# Shaping a minibinder against a nucleotide pyrophosphohydrolase

A lysine stands in the middle of this binding site, a long, positively charged side chain among the leucines and alanines of one helix. That helix lies near the end of the target, a nucleotide pyrophosphohydrolase from Pseudomonadota, and a 67-residue minibinder meets it with two helices of its own. All structures and binding changes described here are computed predictions, not experimental observations.

Target sequence: MQDFEKLIKIVKRKSALDQGNTWSNGSSTYLEEIKKEVDEVIEEMPKQRDCYLEDELADVLWDYLNVLQAIEQERGISIDSVLARACHKYEERISGLESGKTWAEIKQNQKLVLAKEQAESLILS

Starting binder: SELARLKAFYAKIKREYEESLVFADEERAKGGYDNDPPENLQILKETLQIYQDKLAELKGQIEALEQ

In silico complex, binder last:
Amino acid sequence: MQDFEKLIKIVKRKSALDQGNTWSNGSSTYLEEIKKEVDEVIEEMPKQRDCYLEDELADVLWDYLNVLQAIEQERGISIDSVLARACHKYEERISGLESGKTWAEIKQNQKLVLAKEQAESLILS
Amino acid sequence: SELARLKAFYAKIKREYEESLVFADEERAKGGYDNDPPENLQILKETLQIYQDKLAELKGQIEALEQ
Repeated sequence: MQDFEKLIKIVKRKSALDQGNTWSNGSSTYLEEIKKEVDEVIEEMPKQRDCYLEDELADVLWDYLNVLQAIEQERGISIDSVLARACHKYEERISGLESGKTWAEIKQNQKLVLAKEQAESLILS
Repeated sequence: SELARLKAFYAKIKREYEESLVFADEERAKGGYDNDPPENLQILKETLQIYQDKLAELKGQIEALEQ
């Protein structure tokens, strides 16, 4: 996963260049760009042109990482914490499926745990 | 003002509490109580209690400032 970490560093270099730049309105600009790039992936899928599809997938990844970087600057939610949350969430889901639970059962429990986490954050505010 | 901030925060917490109540009612309608593991019901109970306690705390602070 060295290339993934390298890409994150490139995103941070771009974030530094964007200081004072009017091209971007932070996370909302990149969120709109992701919609466009996903449409381009969908359009490319049937064309069976591997390098073009790879290029479009790279653009989606780039835009998403820029969303994460922008949100980190705006709200302090770190890229690492988003990754850790995703790993924990989907490890539980996959392990639960392997043990005979349904996706719906696991999801329901996780919704309740998340809601409790939100309520507990009020103690600290 | 501090009073205005507390009232806005109270309103936010009240909306979150009401959303949790709607979620609980939807699960009851699906028969979830009979099908939910005991831990899910306990988590929900704890969540609702946290909101109730926080709302009472904020209400007391607001009333104290309005005197």

Every target residue named below is numbered above 100; lower numbers belong to the binder. Each step mutates the working design, the best variant so far, and mutations carry forward only when the variant scores above it.

## Step 1. Position 50

What happens with arginine in place of Ile50, which rests against target Ala119 from the binder's second helix?

Result: Predicted affinity falls, and the starting design stays. No reliable binding pose emerges, but a long, charged side chain probably suits the small, nonpolar alanine less well than isoleucine does.

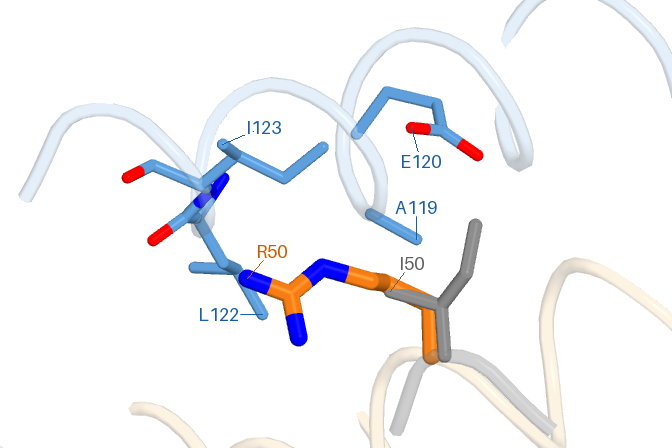
Arginine (new side chain, orange) in place of Ile50 (old, gray), with target Ala119, Glu120, Leu122 and Ile123 in blue. The close-ups each come from a single predicted structure, whose polar contacts are dashed; some don't hold up in repeat predictions, and the text doesn't count them.

## Step 2. Positions 40 and 54

How does the binder fare with aspartate in place of Asn40 and alanine in place of Lys54? Asn40 hydrogen-bonds to Asn109 and touches Leu112, while Lys54 lies against Leu122 and bonds to its backbone.

Result: The variant scores far below the working design, and its placement is uncertain. Both mutations remove side-chain hydrogen-bond donors, a plausible cause, though their effects cannot be separated.

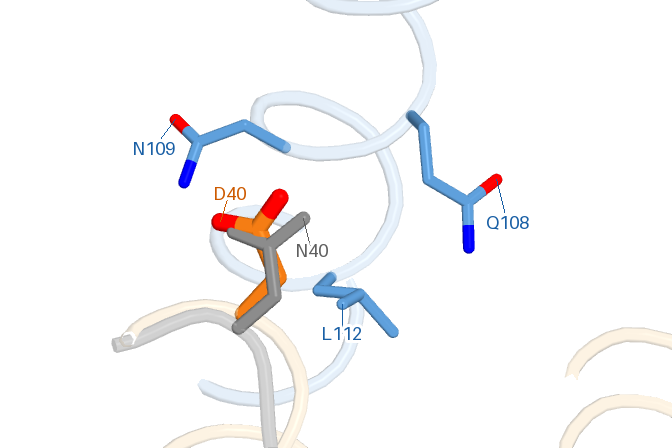
Aspartate in place of Asn40, overlaid on the earlier pose near target Gln108, Asn109 and Leu112.

## Step 3. Position 36

What comes of methionine in place of Asp36, a loop residue with no lasting target contact?

Result: Predicted affinity rises, and Met36 joins the working design. It brushes Gln108 and Leu112, while Asn40 gains a hydrogen bond to Gln108. A flexible, nonpolar side chain may be a better neighbor for the leucine than a carboxylate.

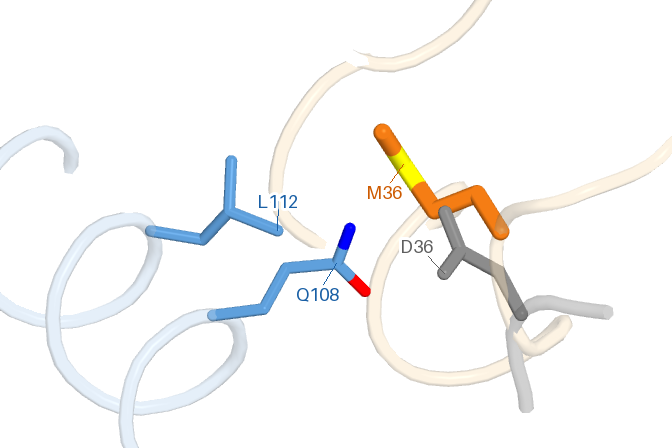
Methionine in place of Asp36, with target Gln108 and Leu112.

## Step 4. Positions 44 and 54

What follows from glycine in place of Leu44 and aspartate in place of Lys54? Leu44 contacts Leu112, and Lys54 now hydrogen-bonds to the backbones of Leu122 and Ser125.

Result: Predicted affinity falls sharply, leaving no dependable model of the complex. Either mutation could be responsible: glycine removes packing and tends to loosen helices, while aspartate cannot donate to backbone carbonyls.

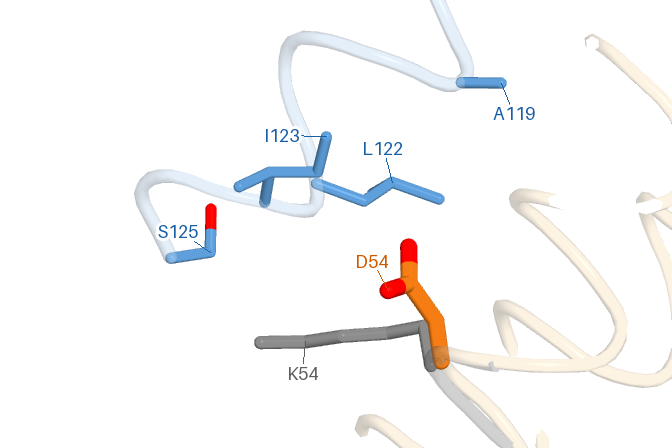
Aspartate in place of Lys54, overlaid on the earlier pose near target Leu122, Ile123 and Ser125.

## Step 5. Positions 13 and 46

What about leucine in place of Ile13 and proline in place of Glu46? Ile13, in the first helix, touches Leu122; Glu46, in the second, forms a salt bridge with the central Lys116.

Result: This pair scores below the working design. Leu13 still meets Leu122, but Pro46 loses touch with the target. Asn40 also loses its bond to Gln108, and Lys54 its backbone bonds. Such scattered losses suggest that proline disturbs the helix, although leucine may contribute.

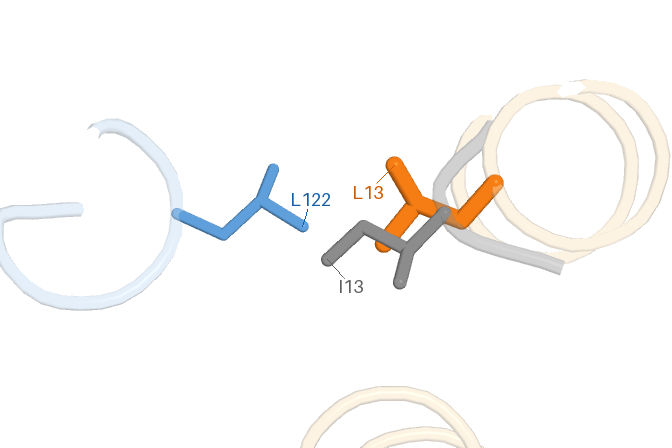
Leucine in place of Ile13, with target Leu122.

## Step 6. Positions 36 and 47

What is the effect of serine in place of Met36 and glutamate in place of Thr47? Met36 grazes Gln108 and Leu112, and Thr47 sits against Lys116.

Result: The variant lands far below the working design, with no trustworthy pose. Serine gives up the methionine that helped earlier, and glutamate may bring charge into a partly buried spot, a cost the nearby lysine need not repay.

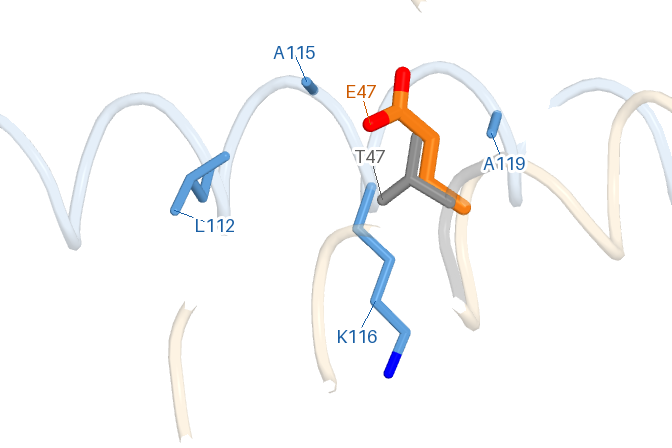
Glutamate in place of Thr47, with target Leu112, Ala115, Lys116 and Ala119.

## Step 7. Positions 46 and 50

How do glutamine in place of Glu46 and phenylalanine in place of Ile50 perform? Glu46 pairs with Lys116, while Ile50 contacts Ala119 and Glu120.

Result: Predicted affinity falls steeply, and the new contacts cannot be assigned. Glutamine gives up a charge, and the rigid ring may fit poorly where isoleucine sat; this step alone cannot distinguish the two.

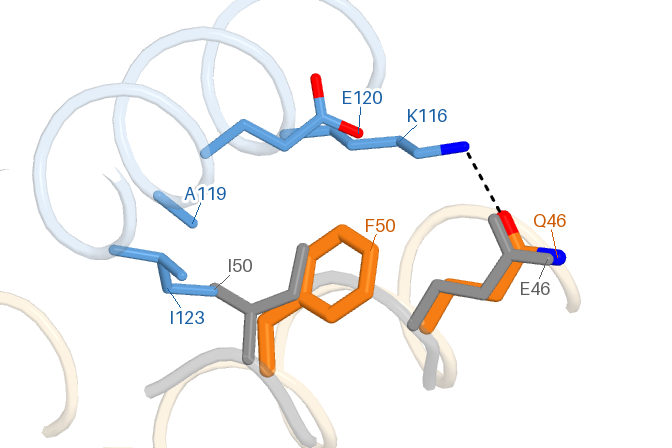
Phenylalanine in place of Ile50 and glutamine in place of Glu46, with target Lys116, Ala119, Glu120 and Ile123.

## Step 8. Position 9

What happens with histidine in place of Phe9, a first-helix residue lying against Leu122 and Ser125?

Result: Predicted affinity holds about level, so Phe9 stays. His9 keeps only a faint contact with Ser125, suggesting that the phenyl ring's packing at this edge contributes little.

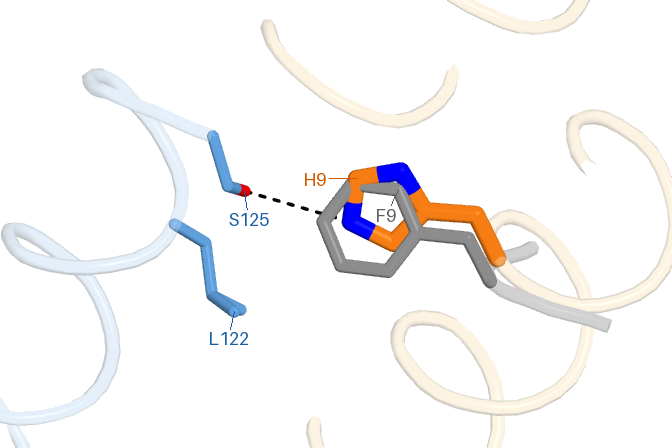
Histidine in place of Phe9, with target Leu122 and Ser125.

## Step 9. Positions 46 and 51

What comes of arginine in place of Glu46 and phenylalanine in place of Tyr51? Glu46 makes the salt bridge to Lys116, and Tyr51 covers Ala119 and Leu122.

Result: The pair scores far below the working design and yields no reliable arrangement. Arginine may repel Lys116, and losing the tyrosine hydroxyl could also matter.

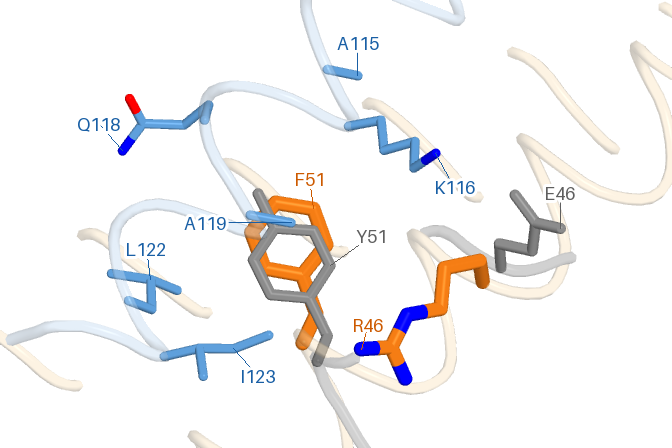
Phenylalanine in place of Tyr51 and arginine in place of Glu46, with target Lys116, Ala119 and Leu122.

## Step 10. Position 50

How does the binder respond to glutamine in place of Ile50, the residue nestled against Ala119 and Glu120?

Result: Predicted affinity falls. Gln50 only skims Lys116, Ala119, Glu120 and Ile123. Lys12, Glu16 and Met36 gain contacts, but Glu46 and Thr47 lose their packing against Lys116, as does Tyr51 against Leu122. A compact hydrophobic residue seems to seat this helix better.

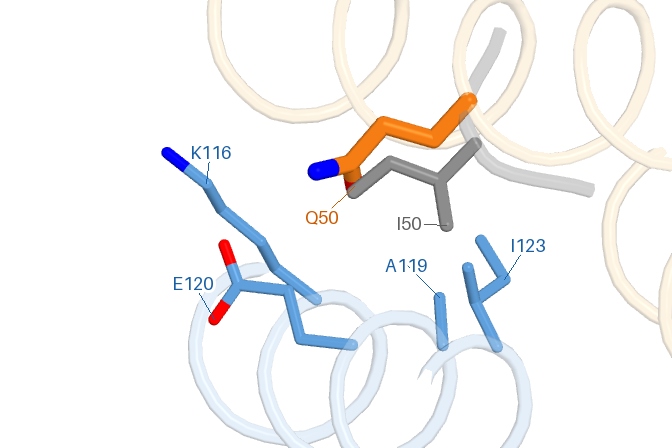
Glutamine in place of Ile50, with target Lys116, Ala119, Glu120 and Ile123.

## Step 11. Positions 16 and 40

What about leucine in place of Glu16 and glutamine in place of Asn40? Glu16 hydrogen-bonds to Gln118, and Asn40 to both Gln108 and Asn109.

Result: The variant scores below the working design. Leu16 just reaches Leu122, while Gln40 keeps the bond to Gln108 but loses the one to Asn109. Tyr51 slips off Leu122, and the backbone bonds made by Lys54 disappear. The longer amide may shift the helix, though neither mutation is isolated.

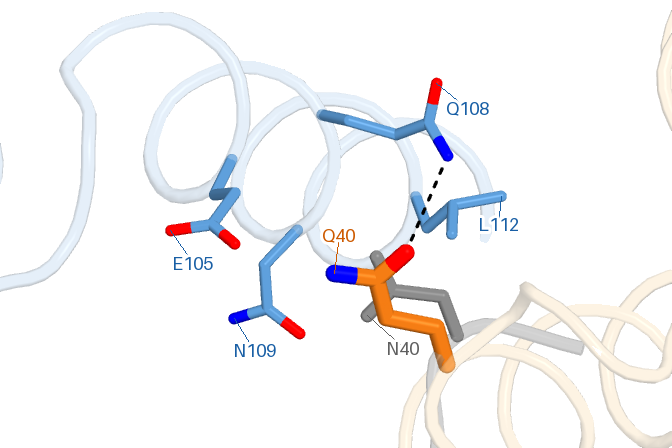
Glutamine in place of Asn40, with target Gln108, Asn109 and Leu112.

## Step 12. Position 40

What follows from histidine in place of Asn40, which bonds to Gln108 and Asn109 beside Leu112?

Result: Predicted affinity falls. His40 retains the packing and the Asn109 bond, but not the bond to Gln108. Asparagine's small amide probably matches the spacing of these partners better than a ring does.

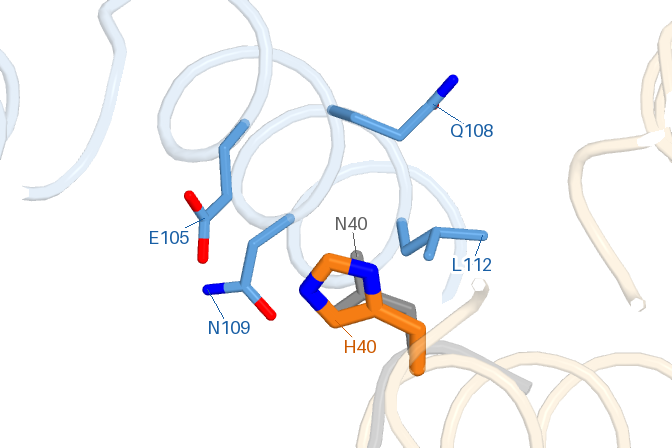
Histidine in place of Asn40, with target Gln108, Asn109 and Leu112.

## Step 13. Position 46

What is the effect of valine in place of Glu46, which both leans on Lys116 and pairs with its charge?

Result: Predicted affinity is essentially unchanged, and Glu46 stays. Val46 still touches Lys116 without a salt bridge. The charge pair apparently adds little, as is common where water competes for both partners.

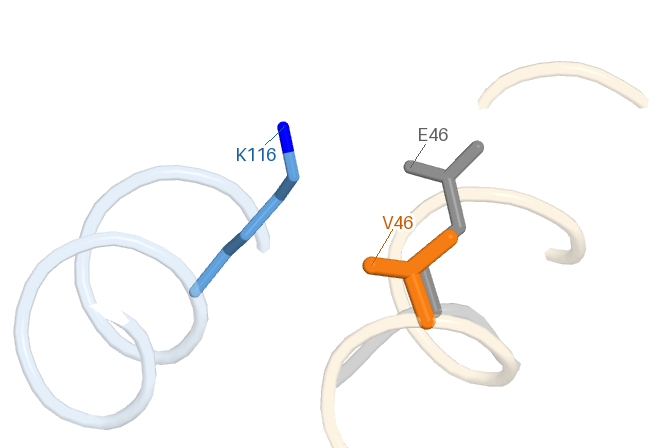
Valine in place of Glu46, with target Lys116.

## Step 14. Positions 27 and 54

How do arginine in place of Glu27 and glutamate in place of Lys54 fare? Glu27 hydrogen-bonds to Gln108 from the first helix, and Lys54 to the backbones of Leu122 and Ser125.

Result: These charge reversals score far below the working design, and the pose is unresolved. Glutamate cannot replace lysine as a donor, and arginine may be repelled by target Lys111; either could explain the drop.

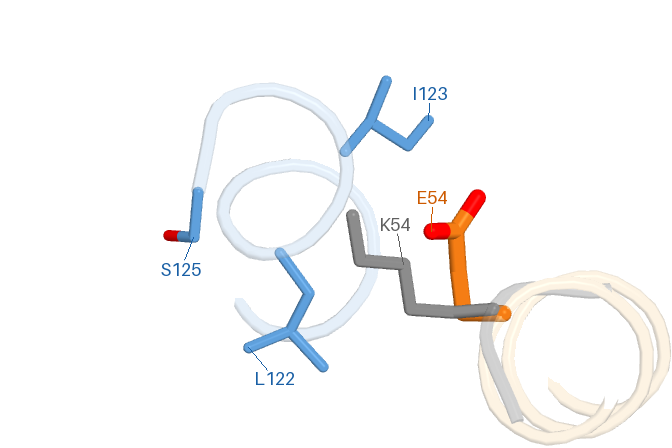
Glutamate in place of Lys54, overlaid on the earlier pose near target Leu122, Ile123 and Ser125.

## Step 15. Positions 44 and 47

What happens with isoleucine in place of Leu44 and tryptophan in place of Thr47? One helical turn apart, the old residues touch Leu112 and Lys116 respectively.

Result: Predicted affinity rises, and both mutations carry forward. Ile44 keeps the Leu112 contact, while Trp47 spans Leu112, Ala115 and Lys116 and hydrogen-bonds to the Ala115 backbone. Phe9 shifts from Leu122 to Ile123, Lys12 and Glu16 reach Leu122, and Phe23 and Ile43 lose some packing. The indole plausibly fills space beside the small alanine, though isoleucine may share the credit.

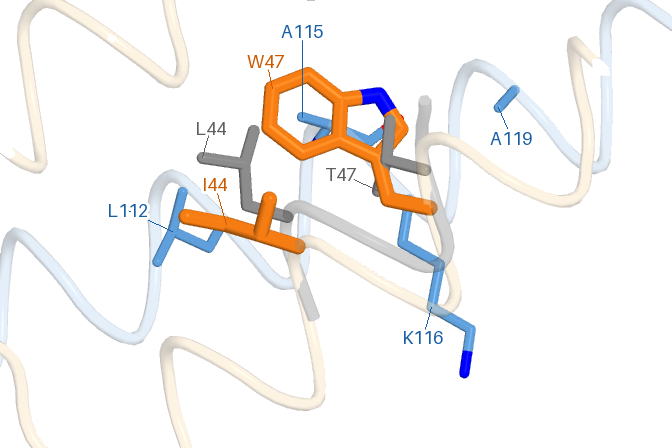
Tryptophan in place of Thr47 and isoleucine in place of Leu44, with target Leu112, Ala115 and Lys116.

## Step 16. Positions 16 and 31

What comes of alanine in place of Glu16 and valine in place of Gly31, both in the first helix? Glu16 bonds to Gln118 and touches Leu122; Gly31 has no consistent target contact.

Result: The variant scores above the working design and replaces it. Ala16 lightly meets Leu122, Val31 grazes Gln108, and Ile13 gains contact with Ile123. The Gln118 bond goes, as does the bond from Asn40 to Gln108. These contacts do not clearly explain the gain.

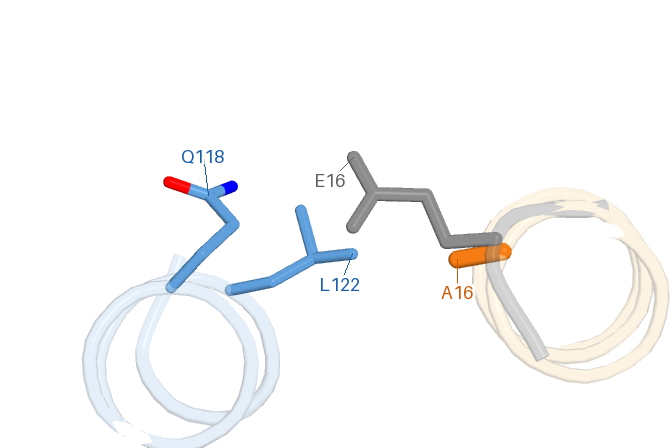
Alanine in place of Glu16, with target Gln118 and Leu122.

## Step 17. Position 46

What about glutamine in place of Glu46, still the salt-bridge partner of Lys116?

Result: Predicted affinity stays about the same, so Glu46 remains. Gln46 lies against Lys116 and hydrogen-bonds to it, apparently an adequate substitute. This points to phenylalanine as the likelier problem in step 7, although the surrounding design has since changed.

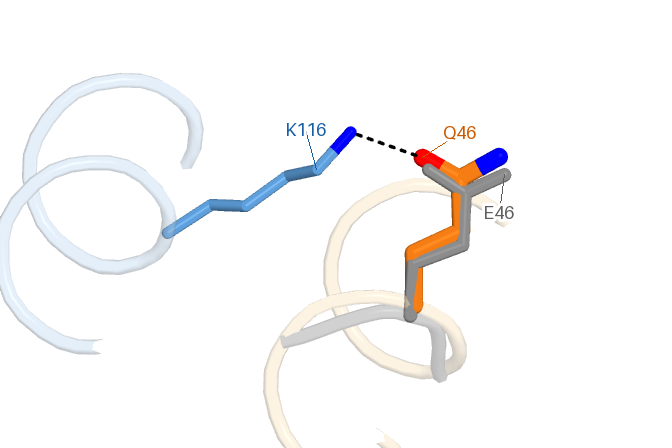
Glutamine in place of Glu46, with target Lys116.

## The final design

The best design comes from step 16 and scores far above the start in predicted affinity. It carries Ala16, Val31, Met36, Ile44 and Trp47, and its interface is modelled with confidence.

Final binder: SELARLKAFYAKIKRAYEESLVFADEERAKVGYDNMPPENLQIIKEWLQIYQDKLAELKGQIEALEQ

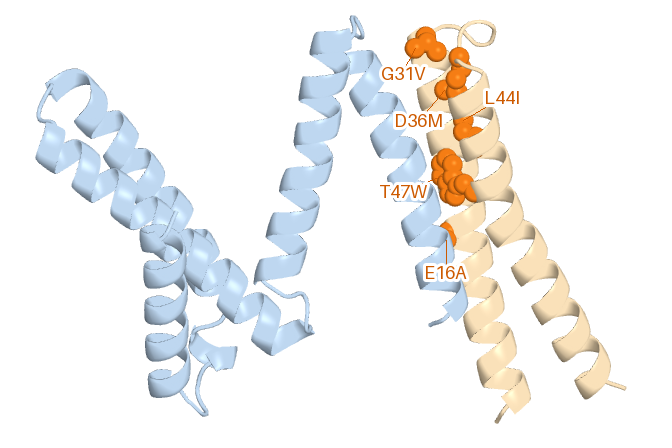
The final complex, with the target pale blue, the binder pale orange and side chains that differ from the start as orange spheres.

## What this target wants from a binder

The predictions favor nonpolar cover along target Leu112, Ala115, Ala119, Leu122 and Ile123. Binder Ile43, Ile44, Trp47, Ile50 and Tyr51 supply much of it, with Phe9 and Ile13 at one end and Met36, preferred to aspartate, at the other. Position 47 accommodates a large aromatic residue. Position 50 favors isoleucine over arginine, glutamine and probably phenylalanine.

Among polar residues, the predictions favor a short amide at position 40, facing target Asn109. Lysine at 54 also looks worth keeping: every variant lacking it scores far lower, although each carries a second mutation, and the final model shows it against Ile123 without its earlier backbone bonds.

Opposite target Lys116, position 46 accepts glutamate, glutamine or valine, so the salt bridge appears optional. On the less certain evidence of paired mutations, the predictions favor avoiding arginine there, glutamate at 47, and glycine or proline within the second helix.